# Antibody Fv design against ribosomal protein bL21

The target is large ribosomal subunit protein bL21 from Neorickettsia.

Target sequence: MLAVVEQGSKQYLVRKGQVISVEKISAEPGKEVEISCVKCVLDEEARPHFGVGTVKAKVLAQERGEKLVIFKKRRRKNSRRRNGHRQYVTILRVTDVTL

Starting Fv, numbered sequentially along each chain: VH: EVQLVESGGGLVQPGGSLRLSCAASGYTTKVYELNWVRQAPGKGLEWVGDILNVLGFTNYNQNFKDRFTISRDKSKNTAYLQMNSLRAEDTAVYYCARTLYTGDRVITFDYWGQGTLVTVSS VL: DIQMTQSPSSLSASVGDRVTITCRASESILSAYSNNVNWFQQKPGKAPKLLIYSDSNLQSGVPSRFSGSGSGTDFTLTISSLQPEDFATYYCHQEFNGLSAFGQGTKVEIK

Co-folded model of the target and the binder:
Amino acid sequence: MLAVVEQGSKQYLVRKGQVISVEKISAEPGKEVEISCVKCVLDEEARPHFGVGTVKAKVLAQERGEKLVIFKKRRRKNSRRRNGHRQYVTILRVTDVTL
Amino acid sequence: EVQLVESGGGLVQPGGSLRLSCAASGYTTKVYELNWVRQAPGKGLEWVGDILNVLGFTNYNQNFKDRFTISRDKSKNTAYLQMNSLRAEDTAVYYCARTLYTGDRVITFDYWGQGTLVTVSS
Amino acid sequence: DIQMTQSPSSLSASVGDRVTITCRASESILSAYSNNVNWFQQKPGKAPKLLIYSDSNLQSGVPSRFSGSGSGTDFTLTISSLQPEDFATYYCHQEFNGLSAFGQGTKVEIK
């Protein structure tokens, strides 16, 4: 079985054993969680089932996304402004996809 | 057996538009994606985007999202790449490639078409 | 977006040599967790051909002298004993969260 995960405007397939990143989930590394961003589950005949099914995953890490250094075009005082604006993400390994 | 055939390439002026087709044959009930990958003359491979066969969901290389649209006709097993506002830098061979999903594995770009040449020139 | 840095850009080797091509995923923390690195061979005027998928799996019909390995951000394609038909350009590729990227390619020339 496969699942379609939806985050923002993106949808992508996930499978058992796959590593993905999602918006932060409050859980310690090593814990198993249920993924809430599942749009549908595809059965063995590739038929979509919306609003049902379960994706479980093990938390591998809690991380920050891409490091972005935002430099404002300078004025004297703002030329040293340096602040990475990053979303926190949770790195997951998918452990099960079930209807 | 699976075959992928691209078509629709040709000569087009800057600012123009062109639609490429990728016809898939060799029926499968499996879950797969059709990918567009391009290669400019003498350059490397560049992923453009993909479309999921069963549901039509798309993903794009951010560099192309504003100008390129991927769609499909499920009944014809055909994917399309609509290219708008073409530039000289879009001159390339455009390949169609399949990614197969089997529940416990992904076989990435396991079949490729022959490619279709797009030339953007005045 | 994902970025892959491939090295060397070209190499020359003799038939029978062991050839190693490396690919590094970007320093992005997300790329360090990827488990979908793939390797392709392309000969002049031809479409690419899948060699290795999902880091180390040999595609059907590919000779066993090809192998893939790696972890984290560093990945390697090895040709254990180079043959005349292995003259080609090789690409690494990574997928993560529905997005794909290729390395720049490595041209392998036979001396």

The structures and binding effects described here are a prediction model's estimates, and none has been measured.

## Heavy-chain loops and their light-chain neighbours

The first step is heavy-chain F57L, and the model suggests that it leaves affinity about where it was. In CDR-H2, Phe57 rests against target Val4, Gln11 and Lys39. Leucine keeps Val4 and Gln11 but gives up Lys39, so a smaller hydrophobic side chain seems able to do much of the ring's job. The starting design remains the parent, the best design so far, on which each step builds.

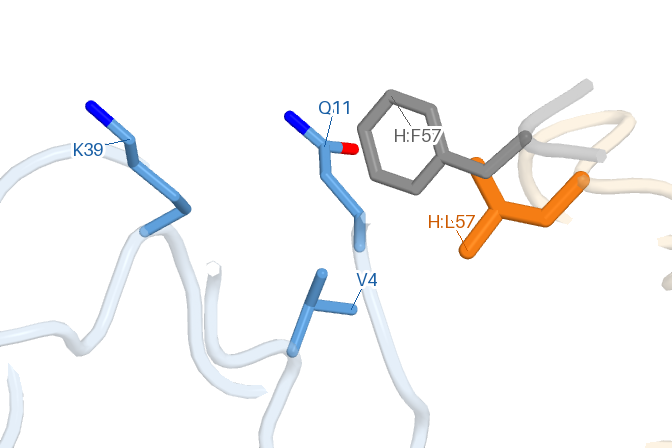
Heavy-chain F57L beside target Val4, Gln11 and Lys39, with the old side chain gray, the new one orange and target residues blue. In every panel, a dashed line is a polar contact in that particular model; only those that persist from model to model count as bonds in the text.

With heavy-chain D104W, the binder is predicted to hold the target less firmly. Asp104 in CDR-H3 only grazes target Arg15 and Lys16, and tryptophan finds no lasting partner. Removing a negative charge near these basic residues may be the cost, although CDR-H2 contacts also rearrange. Asp104 stays.

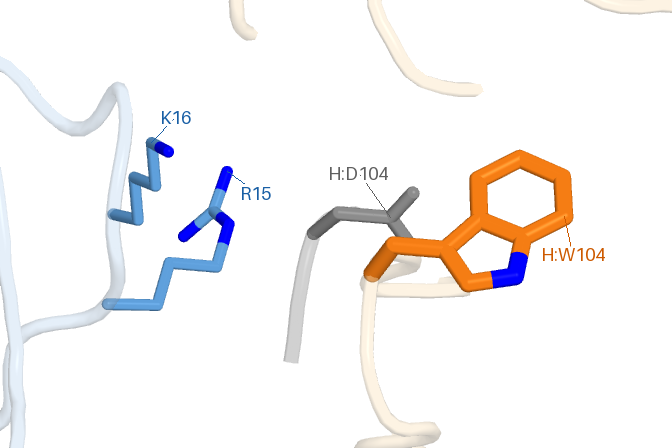
Heavy-chain D104W with target Arg15 and Lys16.

Once heavy-chain F57N and light-chain E95R are introduced, the modelled interaction weakens. Asn57 hydrogen-bonds to target Gln11 but gives up the ring's packing. In CDR-L3, Glu95 brushes target Gln18, while arginine makes no steady contact. Lost hydrophobic surface at position 57 is a plausible cause, but the two effects cannot be separated, and neither replacement is kept.

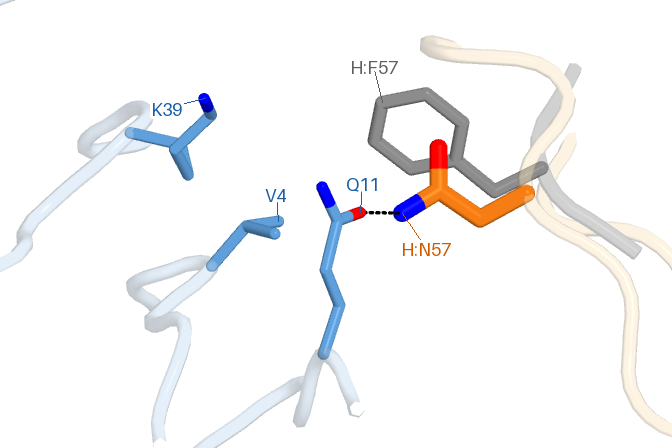
Heavy-chain F57N with target Val4, Gln11 and Lys39.

The next step combines heavy-chain Y101L and G103E with light-chain Y33S, and predicted binding is reduced. In CDR-H3, Leu101 hardly reaches target Leu2 and Leu13, which tyrosine covers, and Glu103 puts a negative charge near target Glu44. In CDR-L1, Ser33 touches target Val19 but loses tyrosine's packing against Ala61, Glu63 and Ile91 and its hydrogen bond to Glu63. Any of these could hurt, and all are dropped.

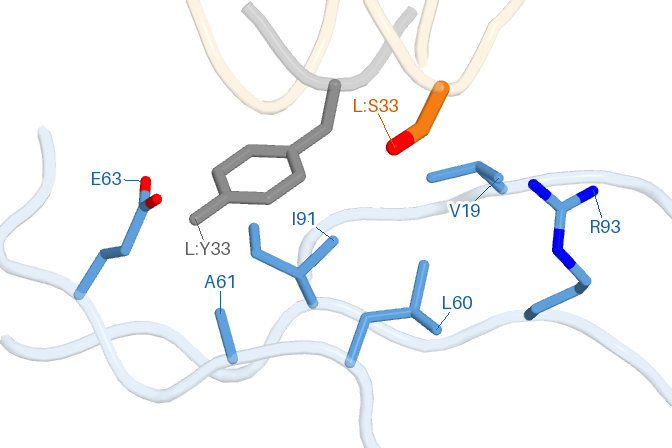
Light-chain Y33S with target Val19, Ala61, Glu63 and Ile91.

Light-chain N97M does essentially nothing to computed binding. Asn97 in CDR-L3 hydrogen-bonds to target Tyr12 and Ser21, whereas methionine lies against Tyr12, Ile20 and Ser21 without those bonds. Added packing appears to offset the lost polar contacts. The parent is unchanged.

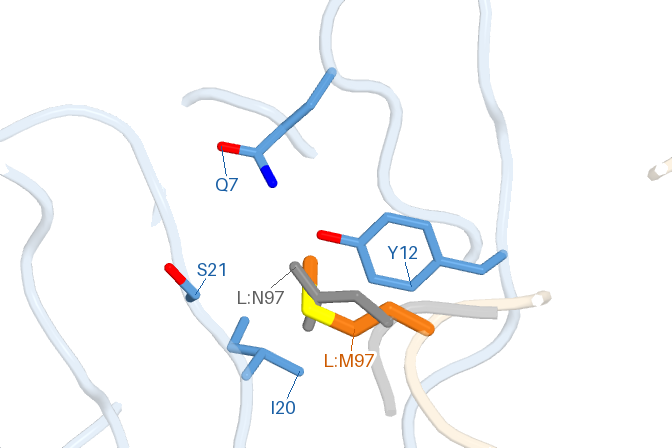
Light-chain N97M with target Tyr12, Ile20 and Ser21.

## CDR-H2 and the hydrophobic strands

The model suggests that heavy-chain L52W lowers affinity. Leu52 sits against target Leu13, but tryptophan meets Val4 instead. Nearby, heavy-chain Val54 loses target Leu42 and heavy-chain Leu55 loses Pro48. The large ring probably displaces a loop that already fits, so Leu52 stays.

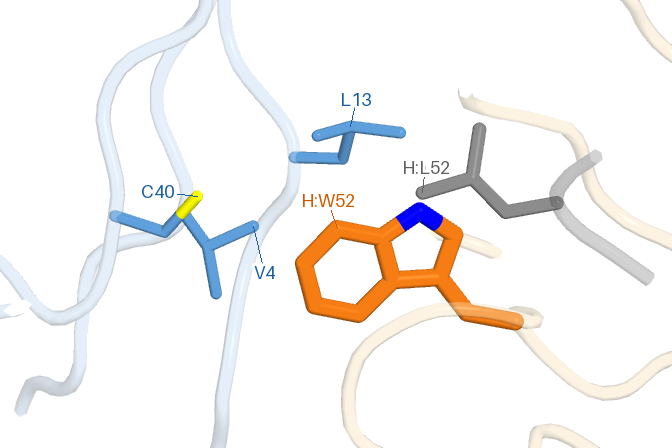
Heavy-chain L52W with target Val4, Leu13 and Cys40.

With heavy-chain L34I and L55I, the binder is expected to grip the target more firmly. Position 34 in CDR-H1 has no steady target contact either way. Leu55 touches target Pro48, and isoleucine adds Cys40. Heavy-chain Phe57 also gains target Tyr12 and Leu13 while releasing Lys39. Isoleucine's branch near the backbone may seat the loop better on this nonpolar surface, though an indirect contribution from Ile34 is possible. Both replacements enter the new parent.

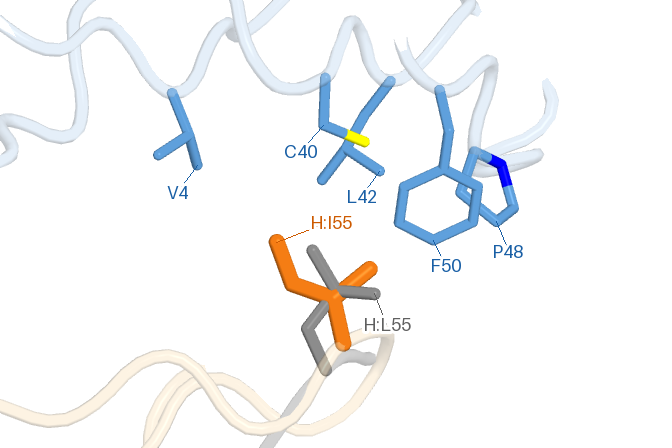
Heavy-chain L55I with target Cys40, Leu42 and Pro48.

When heavy-chain I55L and light-chain L30I are introduced, the predicted interaction weakens. The pose shifts, the restored Leu55 loses target Cys40, and heavy-chain Phe57 leaves Tyr12 and Leu13. In CDR-L1, Ile30 presses on target Ser21, which leucine only skims. This supports a preference for isoleucine at heavy-chain 55 without isolating it, and the parent stands.

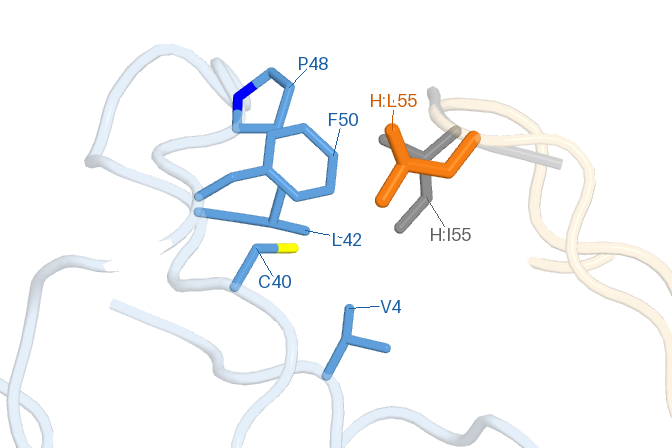
Heavy-chain I55L with target Cys40, Leu42 and Pro48.

## The rim of the interface

After heavy-chain T29S, computed binding is about the same. Thr29 in CDR-H1 only just reaches target Ala46, and serine has no steady contact. The missing methyl group apparently matters little, and the parent keeps threonine.

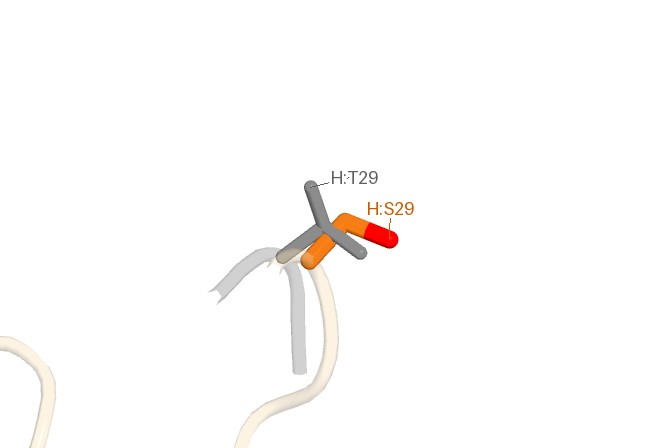
Heavy-chain T29S, with no target residue close enough to draw.

Light-chain N57T likewise makes essentially no difference to predicted binding. Neither side chain at this CDR-L2 position engages the target, which probably explains why one small polar residue can stand in for another. The replacement is not carried forward.

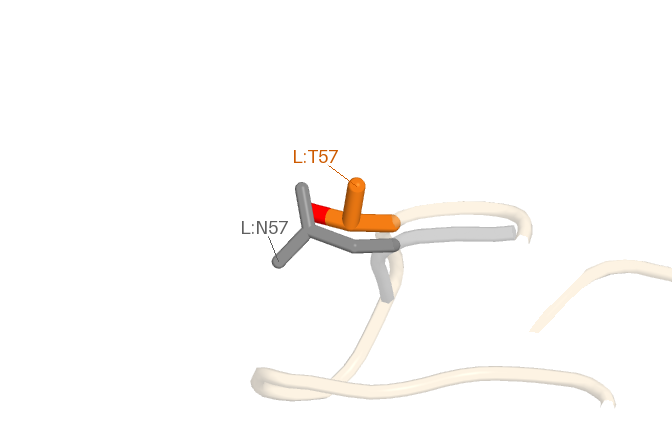
Light-chain N57T, with no target residue near enough to show.

The model suggests that light-chain I29V leaves affinity much as it was. Both isoleucine and valine lean on target Glu63 from CDR-L1, so the extra carbon seems unnecessary for that contact. Ile29 remains in the parent.

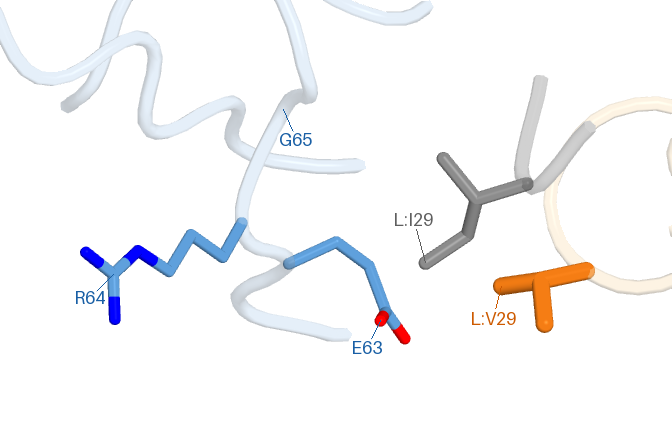
Light-chain I29V with target Glu63, Arg64 and Gly65.

## The central surface from Leu2 to Pro48

With heavy-chain I55V, the modelled binder holds the target less firmly. Valine keeps target Pro48 but loses Cys40, and heavy-chain Phe57 again moves off Tyr12 and Leu13. Because this replacement comes alone, it suggests that branching near the backbone is not enough and that isoleucine's reach also matters. Ile55 is retained.

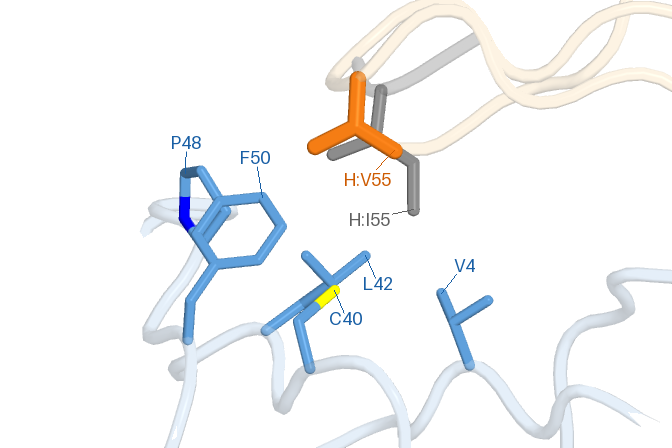
Heavy-chain I55V with target Cys40, Leu42 and Pro48.

Once light-chain G98N is introduced, the predicted interaction strengthens. Gly98 in CDR-L3 makes no steady contact, while asparagine lies against target Leu13 and hydrogen-bonds to its backbone. The amide appears to supply a partner for an available backbone group at no cost to other contacts. Asn98 joins the parent.

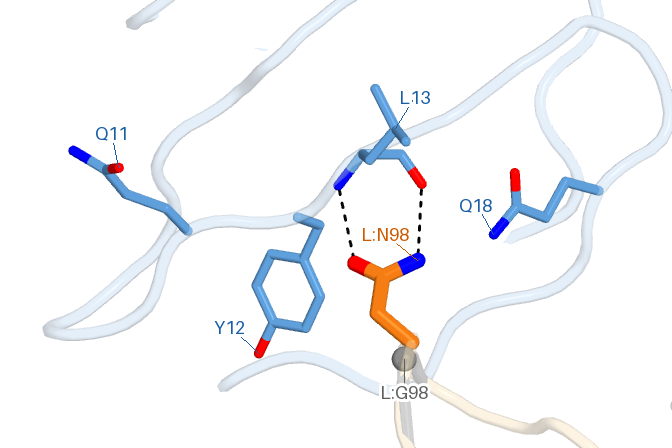
Light-chain G98N with target Gln11, Tyr12, Leu13 and Gln18.

The next step brings together heavy-chain V31K and R105E and light-chain N97S, and computed binding improves. In CDR-H1, Lys31 keeps valine's contacts with target Leu2 and Ala46 and adds a salt bridge to Glu44. Lysine suits such a site because its hydrocarbon stem can cover nonpolar residues while its tip meets the acid. Position 105 in CDR-H3 has no steady contact before or after. Ser97 keeps target Tyr12 and the hydrogen bond to the Ser21 backbone, and gains Ile20. The salt bridge is an appealing explanation, but it is not tested alone. All three replacements pass into the parent.

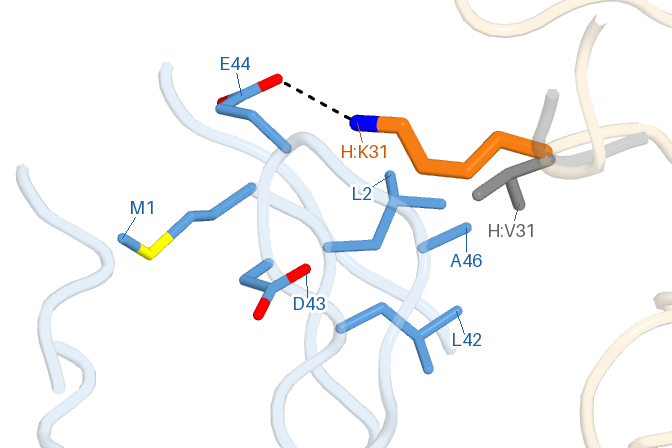
Heavy-chain V31K with target Leu2, Glu44 and Ala46.

## CDR-H2 together with the light-chain loops

Heavy-chain V54I with light-chain I29T has essentially no net effect on predicted binding. Ile54 extends valine's contact with target Leu42 to Ala46 and Pro48, although heavy-chain Ile55 loses Pro48. Thr29 scarcely touches target Glu63, whereas isoleucine in this parent covers Ala61, Glu63 and Ile91. Gains and losses may cancel, and neither replacement is adopted.

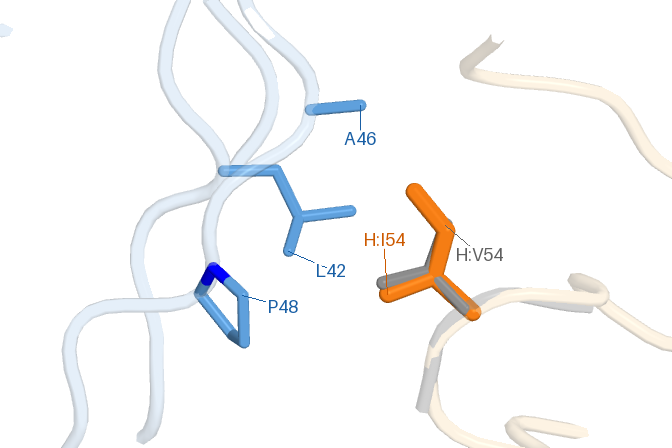
Heavy-chain V54I with target Leu42, Ala46 and Pro48.

The model suggests that heavy-chain I55M with light-chain S34D lowers affinity. Methionine keeps target Cys40 but trades Pro48 for Val4. In CDR-L1, Asp34 turns serine's marginal contact with target Val19 into packing and a backbone hydrogen bond, while light-chain Ile29 and Leu30 lose contacts. Either replacement could be responsible, and the parent is kept.

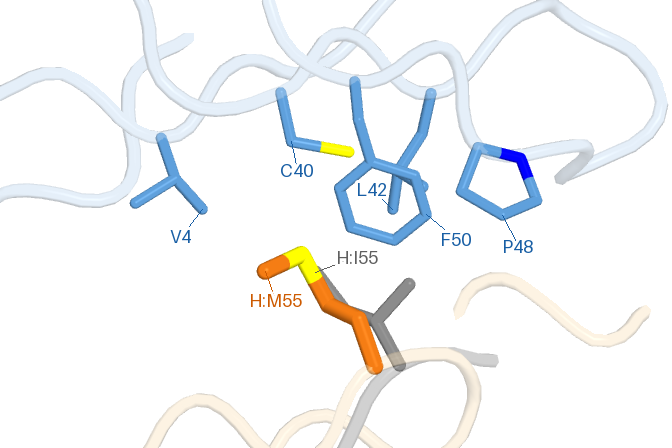
Heavy-chain I55M with target Val4, Cys40 and Pro48.

With heavy-chain F57H and light-chain L30I and S97R, the binder is predicted to hold the target far less firmly. Phe57 spans target Val4, Gln11, Tyr12 and Leu13, but the more polar histidine keeps only Gln11. Ile30 adds target Ser21 to leucine's contacts with Val19 and Ile20. Arg97 keeps target Tyr12 but loses Ile20 and the hydrogen bond to the Ser21 backbone. The losses at positions 57 and 97 are the likeliest causes, though their shares are unknown. The set is discarded.

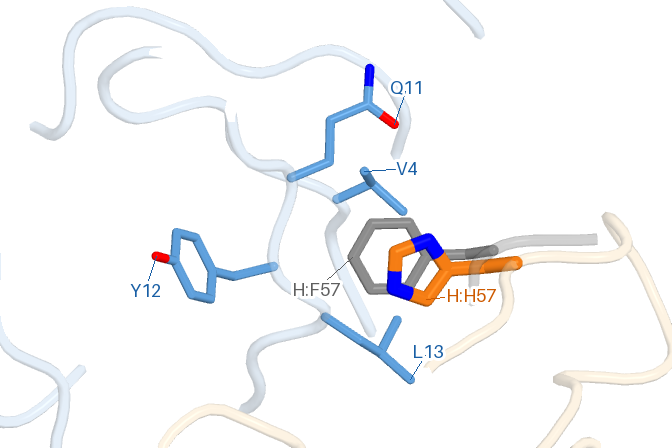
Heavy-chain F57H with target Val4, Gln11, Tyr12 and Leu13.

## The resulting interface

The best design overall carries heavy-chain V31K, L34I, L55I and R105E and light-chain N97S and G98N. Its predicted binding is far better than that of the starting design, and its interface is modelled with confidence.

Final sequence: VH: EVQLVESGGGLVQPGGSLRLSCAASGYTTKKYEINWVRQAPGKGLEWVGDILNVIGFTNYNQNFKDRFTISRDKSKNTAYLQMNSLRAEDTAVYYCARTLYTGDEVITFDYWGQGTLVTVSS VL: DIQMTQSPSSLSASVGDRVTITCRASESILSAYSNNVNWFQQKPGKAPKLLIYSDSNLQSGVPSRFSGSGSGTDFTLTISSLQPEDFATYYCHQEFSNLSAFGQGTKVEIK

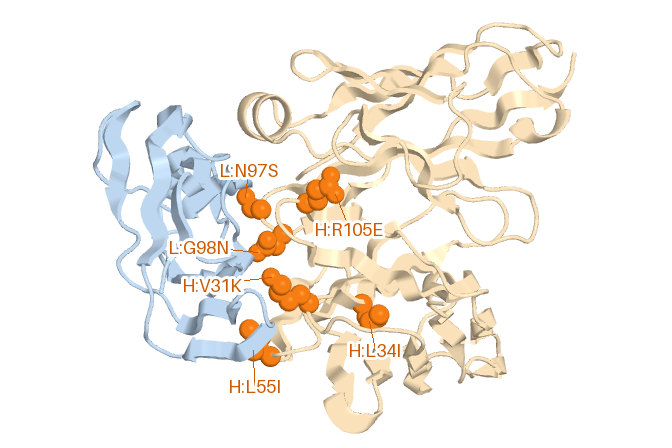
The final complex, with the target pale blue, the binder pale orange and the side chains that differ from the start as orange spheres.

The predictions favor hydrophobic side chains of the right size over the target's strands. On the heavy chain, Leu52 and Tyr101 meet target Leu13, Val54 meets Leu42, and Phe57 covers Val4, Gln11, Tyr12 and Leu13. Position 55 appears especially selective, with isoleucine the only residue tried that touches both target Cys40 and Pro48. On the light chain, Ile29, Leu30 and Tyr33 cover the patch around target Val19, Ile20, Leu60, Ala61 and Ile91, with some latitude at position 29.

Polar residues are favored where they have a specific partner. Light-chain Asn98 at the target Leu13 backbone has the most direct support. Heavy-chain Lys31 at target Glu44 and light-chain Ser97 at the Ser21 backbone are supported only as part of a combined step.

The predictions argue against tryptophan at heavy-chain 52 or 104 and valine at heavy-chain 55. Less certainly, because they appear only in combinations, they discourage polar residues at heavy-chain 57, an acid facing target Glu44, arginine at light-chain 97, and smaller side chains in place of heavy-chain Tyr101 or light-chain Tyr33.